# Fitting a minibinder to the helices of an Xre-family antitoxin

This site asks a binder to cover greasy helical surfaces without mishandling the charges scattered among them. Leucines, valines and methionines lie close to acidic and basic side chains, so a small change of reach can turn a nonpolar contact into an electrostatic one. The target is the Xre-family antitoxin component of a toxin-antitoxin system from Bacteroidales, or possibly one domain of it.

Target sequence: MVRIQNETTYKAAMERIEELLPLTDGNVPLTDKNLIELDLLSKLVSEYEDEHYPIKTPSLVNVMKLRMYEMGIN

The starting binder has 75 residues and presents a four-stranded sheet and a helix.

Starting sequence: MRLLLERRFESRHGTALFSALQDDDGTIRLFFAEEEPPLLGIGPIQQRVDSLEEAEEIVEEAIEILEMVAEALDN

Modelled complex:
Amino acid sequence: MVRIQNETTYKAAMERIEELLPLTDGNVPLTDKNLIELDLLSKLVSEYEDEHYPIKTPSLVNVMKLRMYEMGIN
Amino acid sequence: MRLLLERRFESRHGTALFSALQDDDGTIRLFFAEEEPPLLGIGPIQQRVDSLEEAEEIVEEAIEILEMVAEALDN
Repeated sequence: MVRIQNETTYKAAMERIEELLPLTDGNVPLTDKNLIELDLLSKLVSEYEDEHYPIKTPSLVNVMKLRMYEMGIN
Repeated sequence: MRLLLERRFESRHGTALFSALQDDDGTIRLFFAEEEPPLLGIGPIQQRVDSLEEAEEIVEEAIEILEMVAEALDN
């Protein structure tokens, strides 16, 4: 079974997900290769995170709020 | 796999994308990414959520934050 085996591959998979998101708008068919690739990568990344980061990182909103404070925006 | 939600935030300072995808086992994940140049620069993030409703709430709050950031960058 194919699994992500190291942090470098994990980061590359996350970067690929970032590239795929703008290509998979709501009108693409289920047979779209970008959507299929996104689905496959999301599963591999999730398995890696479950194994290596069992304690959940801060939520999206919390990360955004921290970044906002770093930028000096209230 | 099933696409439950997508949302785009556009501004003169950048564009952000949200997608919520559901796996065959029912697990839902919310994805966030930014196009170049980014507004926040926090990189791609995925977050497991319990429902589409939770994903929508998170996206709504995230967009309020992006609006505040874009407004601040205008000034």

All structures and binding effects described here come from computer prediction, with no laboratory measurement behind them. Each design is built on the current lead and compared with it, beginning with the starting binder.

## The fourth strand and the binder's helix

Gln47→Glu + Arg48→Glu is predicted to be harmless, and the current lead stays. The binder's Glu47 preserves the glutamine's contact with target Ser59 and its hydrogen bond to the backbone of target Leu60. Position 48 gives up its salt bridge to target Asp50, which suggests that this ion pair is dispensable.

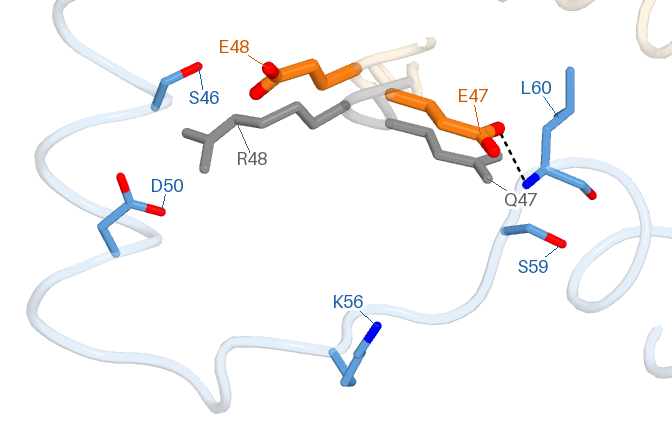
Gln47→Glu + Arg48→Glu near target Asp50, Ser59 and Leu60, with old side chains in gray, new ones in orange and target residues in blue. Throughout, dashed lines are the polar contacts of just the one model drawn; some don't hold up in repeat predictions, and the text doesn't count them.

With Met1→Ser + Ile45→His, computed binding hardly moves, and neither edit is kept. The binder's Ser1 lets go of target Leu35 but hydrogen-bonds to target Asp39. Its His45 trades contact with target Val63 for Ser59 and a hydrogen bond to the Pro58 backbone, while staying against Leu60. Polar gains may offset the nonpolar losses.

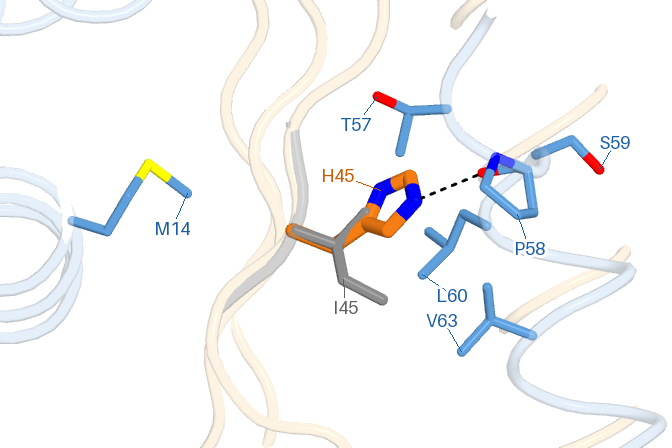
Ile45→His beside target Pro58, Ser59, Leu60 and Val63.

Glu61→Gln + Val69→Leu also leaves predicted binding about level and is set aside. Neutralizing binder position 61 removes a salt bridge to target Lys65 and most of the contact with target Val61. The binder's Leu69 holds target Met68 but loses Ile73. This second ion pair, too, appears expendable.

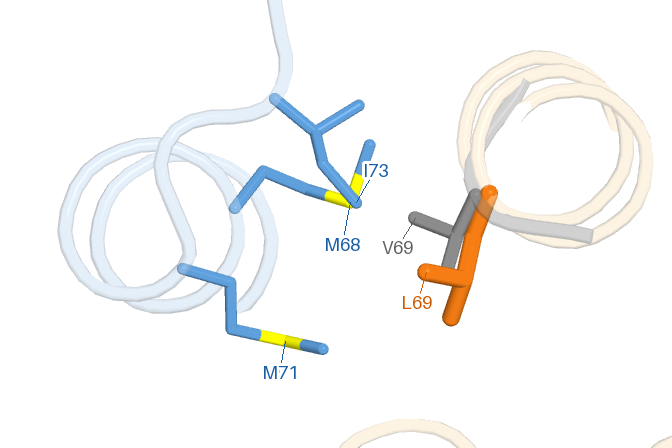
Val69→Leu with target Met68, Met71 and Ile73.

## The patch around target Leu38 and the opposite flank

Leu21→Phe is predicted to improve binding greatly and becomes the current lead. The binder's leucine touches target Leu38, whereas the phenylalanine spans both Leu35 and Leu38, and binder Met1 shifts from Leu35 to Leu38. A broad aromatic ring probably covers this nonpolar patch more completely. As the only edit, it takes the credit.

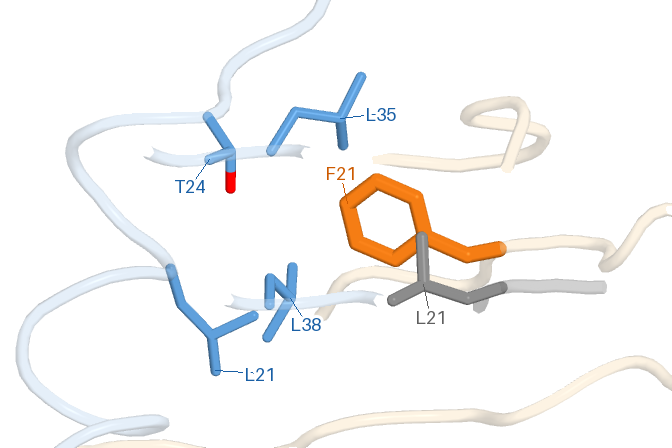
Leu21→Phe in the binder, facing target Leu21, Thr24, Leu35 and Leu38.

Computed binding goes down with Glu34→Asp + Leu40→Phe, so the pair is dropped. Binder position 34 only grazes target Glu18 with either acid. The binder's Phe40 retains the contacts with target Met64 and Arg67, including a backbone hydrogen bond to the latter, and adds Met68 and Met71. These contacts do not explain the decline.

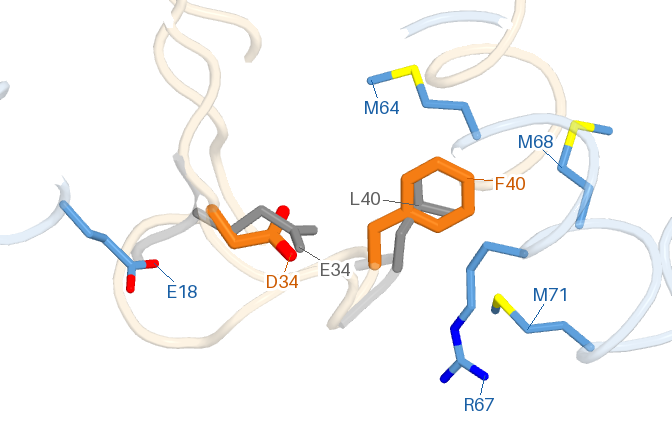
Glu34→Asp + Leu40→Phe with target Glu18, Met64, Arg67, Met68 and Met71.

Met1→Arg + Glu61→Met is predicted to impair binding severely and is discarded. The binder's Arg1 gains a salt bridge to target Asp39 but leaves Leu38, as does binder Phe31. Its Met61 stays against target Val61 without the bridge to Lys65. Since glutamine lost that bridge without evident cost, disturbed packing around target Leu38 is the likelier cause, though neither edit is isolated.

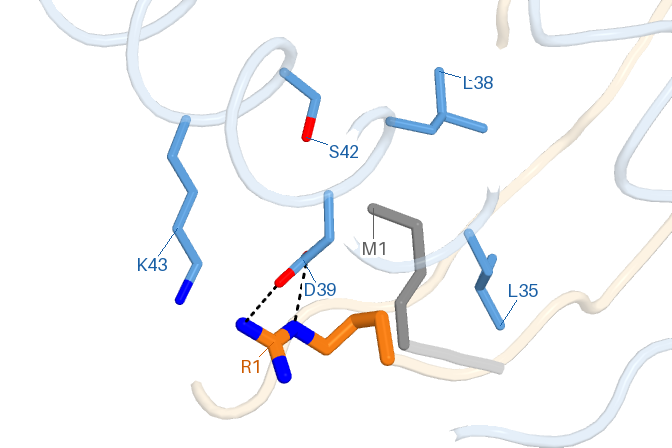
Met1→Arg near target Leu35, Leu38, Asp39, Ser42 and Lys43.

Gln47→Thr + Val69→Met lowers computed binding and is not carried forward. The binder's Met69 adds target Met71 to its contacts with Met68 and Ile73. Its Thr47, however, has no consistent partner, presumably being too short to reach the target Leu60 backbone as glutamine and glutamate do. Either edit could be responsible.

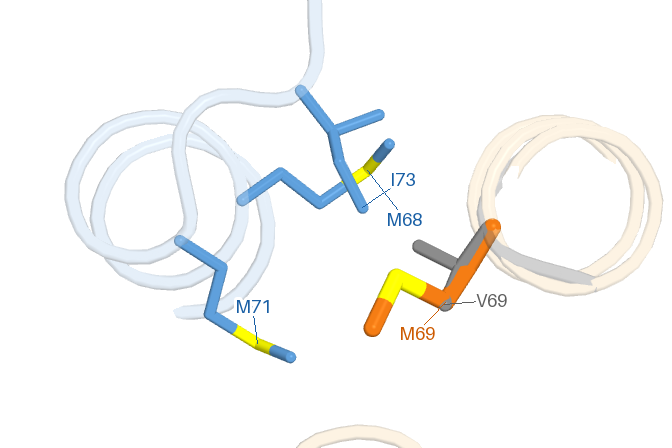
Val69→Met among target Met68, Met71 and Ile73.

For Phe21→Ile + Glu34→Tyr, computed binding goes down sharply, and the current lead stands. The binder's Ile21 touches target Leu38 but misses Leu35, and binder Phe31 again loses Leu38. The backbone of binder Tyr34 gains a hydrogen bond to target Glu18. The result fits a need for the ring at position 21, although the tyrosine may contribute.

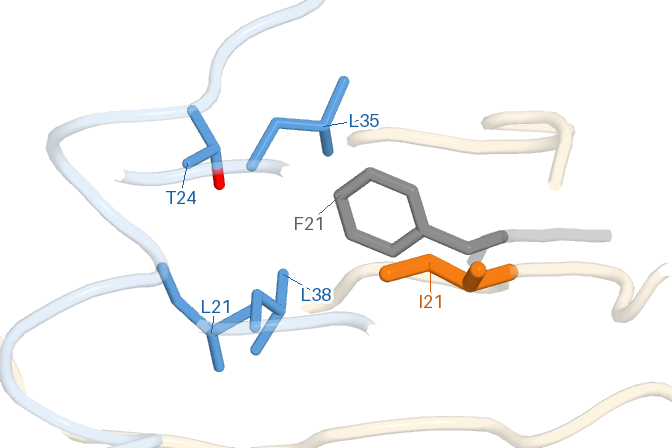
Phe21→Ile opposite target Leu21, Thr24, Leu35 and Leu38.

## The acidic turn and the contacts around target Leu60 and Met64

Asp24→Glu makes little difference to predicted binding and is not adopted here. The binder's aspartate has no stable contact, while the longer glutamate comes near target Asp39. Any repulsion seems mild, perhaps because a loop side chain can move aside.

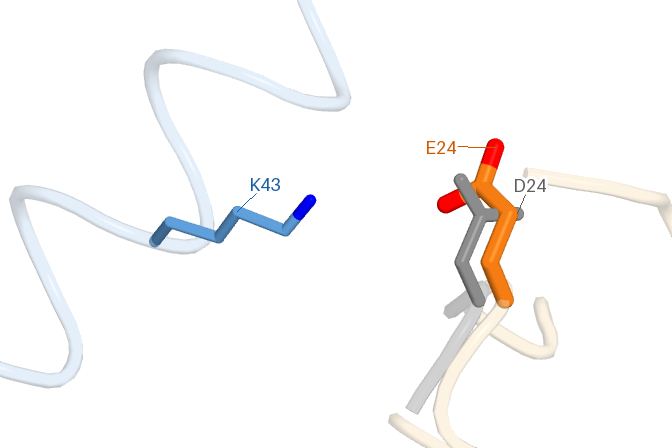
Asp24→Glu with target Lys43.

Asp23→Glu + Ile65→Val is predicted to be harmful, and both edits are left behind. The binder's Glu23 escapes the aspartate's proximity to target Asp39 and just brushes Ser42. Its Val65 still meets target Met64 and Lys65 but no longer reaches Met68. Lost nonpolar coverage is a plausible cause, though the pairing leaves that open.

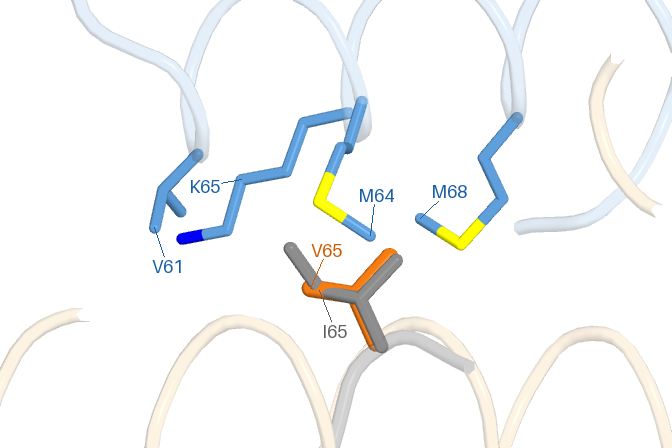
Ile65→Val against target Val61, Met64, Lys65 and Met68.

Computed binding goes up with Asp24→Glu + Ile45→Val, which becomes the current lead. The binder's Glu24 makes no lasting contact here. Its Val45 keeps target Leu60 and releases Val63, while neighboring binder Gln46 gains contact with target Ser42. Because Asp24→Glu alone was neutral, the valine probably supplies the gain, perhaps by letting the strand sit more comfortably.

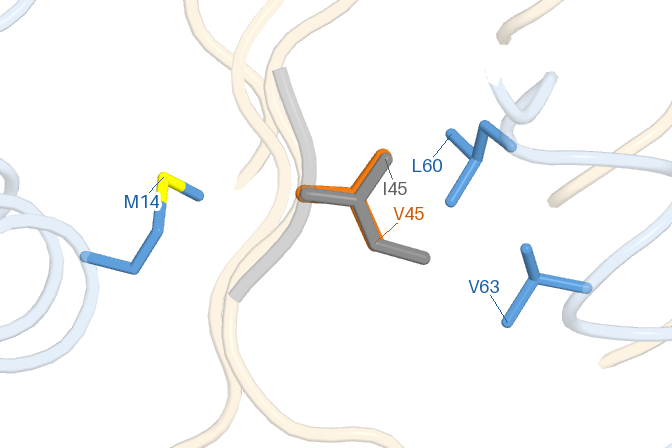
Ile45→Val near target Met14, Leu60 and Val63.

Leu66→Ala is predicted to be harmless but is not retained. The binder's alanine scarcely reaches target Met64, which the leucine rested against. New contacts appear elsewhere, including binder Leu73 with target Met71, so small adjustments may compensate for the missing bulk.

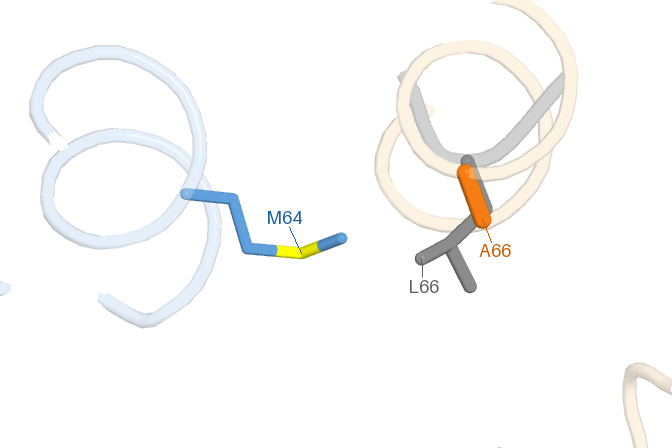
Leu66→Ala beside target Met64.

## The fourth strand and the loop before it

A large fall in computed binding follows Gln46→His + Val69→Met, and the pair is rejected. The binder's Gln46 hydrogen-bonds to target Ser46 and the Ser42 backbone. Histidine abandons both, keeps target Val45, and turns to Met14 and Glu49, hydrogen-bonding to the latter. Binder Met69 again adds target Met71, and binder Phe31 loses target Leu38. Both designs containing Met69 fare poorly, but it never appears alone.

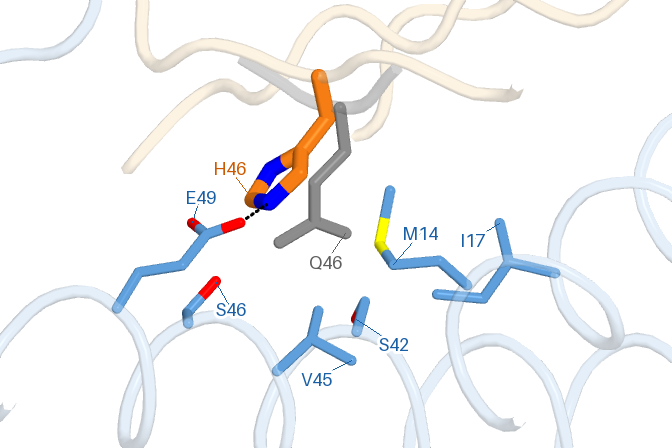
Gln46→His among target Met14, Ile17, Ser42, Val45, Ser46 and Glu49.

Gln47→Lys + Ala62→Phe is predicted to be very harmful and goes no further. The binder's Lys47 loses the hydrogen bond to the target Leu60 backbone. Its Phe62 extends beyond the alanine's partner, target Met64, to Leu60 and Val61, while binder Phe18 and Phe32 both lose Leu60. The new ring may crowd out established packing, and the missing hydrogen bond could add to the damage.

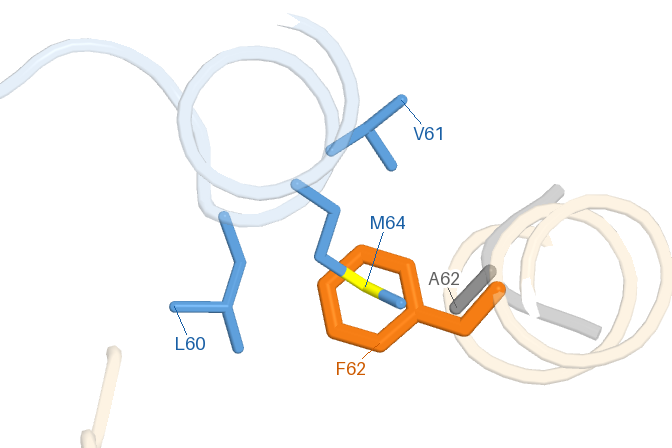
Ala62→Phe next to target Leu60, Val61 and Met64.

Leu40→Trp leaves computed binding essentially unchanged, so leucine stays. The binder's tryptophan keeps the backbone hydrogen bond to target Arg67 but loses the leucine's packing against Met64 and Arg67. Binder Ile42 switches from target Val63 to Met64, possibly making up the difference.

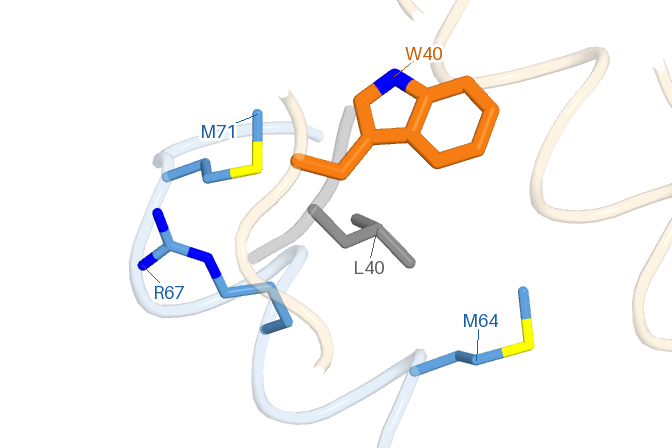
Leu40→Trp near target Met64, Arg67 and Met71.

Ile42→Glu is predicted to impair binding and is not kept. The binder's isoleucine lies against target Val63 and Arg67. Glutamate retains Val63 but forms no salt bridge with the arginine, instead losing that contact and approaching target Glu70. Lost packing and like-charge repulsion are reasonable explanations.

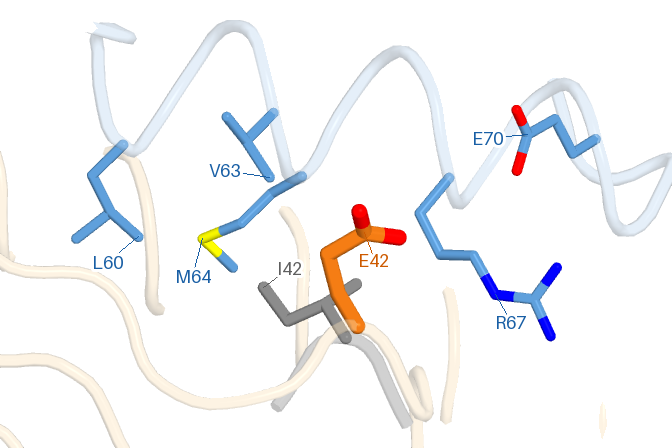
Ile42→Glu with target Leu60, Val63, Met64, Arg67 and Glu70.

Gln46→Ile has no clear effect on computed binding, and the current lead remains. The binder's isoleucine gives up the hydrogen bonds to target Ser42 and Ser46 and settles against Met14 and Ile17. Nonpolar contact can apparently stand in for those bonds, so their loss alone is unlikely to explain the histidine design.

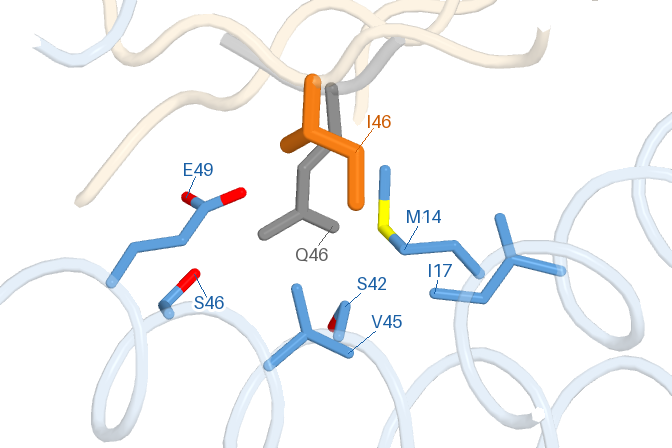
Gln46→Ile with target Met14, Ile17, Ser42, Val45, Ser46 and Glu49.

Leu40→Met + Gln46→Met is predicted to be helpful and becomes the current lead. The binder's Met40 reproduces the leucine's contacts with target Met64 and Arg67, backbone hydrogen bond included. Its Met46 lies along target Ser42, Val45 and Ser46 without the glutamine's hydrogen bonds. A flexible nonpolar chain may fill that space with less cost in shedding water, but the gain belongs to the pair.

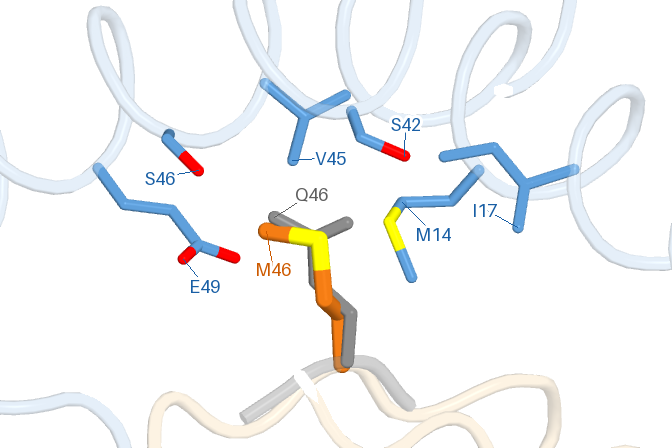
Gln46→Met alongside target Met14, Ile17, Ser42, Val45, Ser46 and Glu49.

## The interface as a whole

The best design carries Leu21→Phe + Asp24→Glu + Leu40→Met + Ile45→Val + Gln46→Met. Its interface is modelled with confidence, and its predicted binding is far better than that of the starting binder.

Final sequence: MRLLLERRFESRHGTALFSAFQDEDGTIRLFFAEEEPPLMGIGPVMQRVDSLEEAEEIVEEAIEILEMVAEALDN

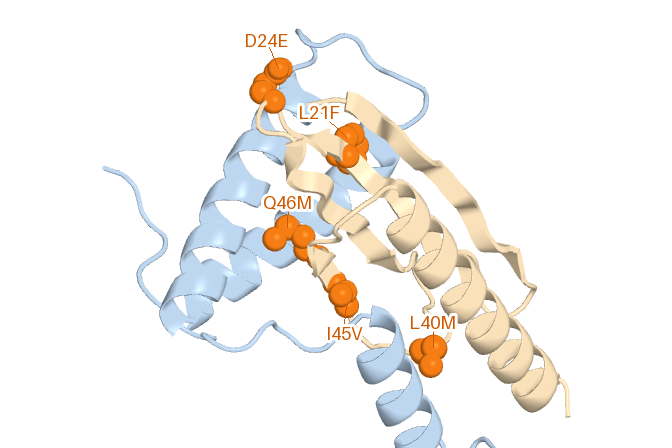
The whole final complex, with the target in pale blue, the binder in pale orange and side chains that differ from the start as orange spheres.

Above all, the predictions favor an aromatic ring at binder position 21, spanning target Leu35 and Leu38. Binder Met1 and Phe31 complete this patch, and Phe31 loses Leu38 in several of the poorest designs. Around target Leu60, the preferred arrangement has binder Phe18 and Phe32 in contact, a compact valine at 45, a small residue at 62, and a side chain at 47 that can hydrogen-bond to the target backbone.

Elsewhere the predictions favor nonpolar side chains of moderate size: isoleucine at binder position 42 against target Val63 and Arg67, and, less certainly, isoleucine at 65 reaching target Met68. Methionines at binder positions 40 and 46 are favored together. The binder's salt bridges from positions 48 and 61 look optional, as does bulk at 66.

The clearest thing to avoid is an acid at binder position 42, near target Glu70. Paired edits also cast suspicion on binder Arg1, Ile21, His46, Thr47, Lys47, Phe62 and Met69. Extra contacts do not reliably raise computed binding, and the predictions favor side chains that cover the target's nonpolar patches while leaving neighboring contacts in place.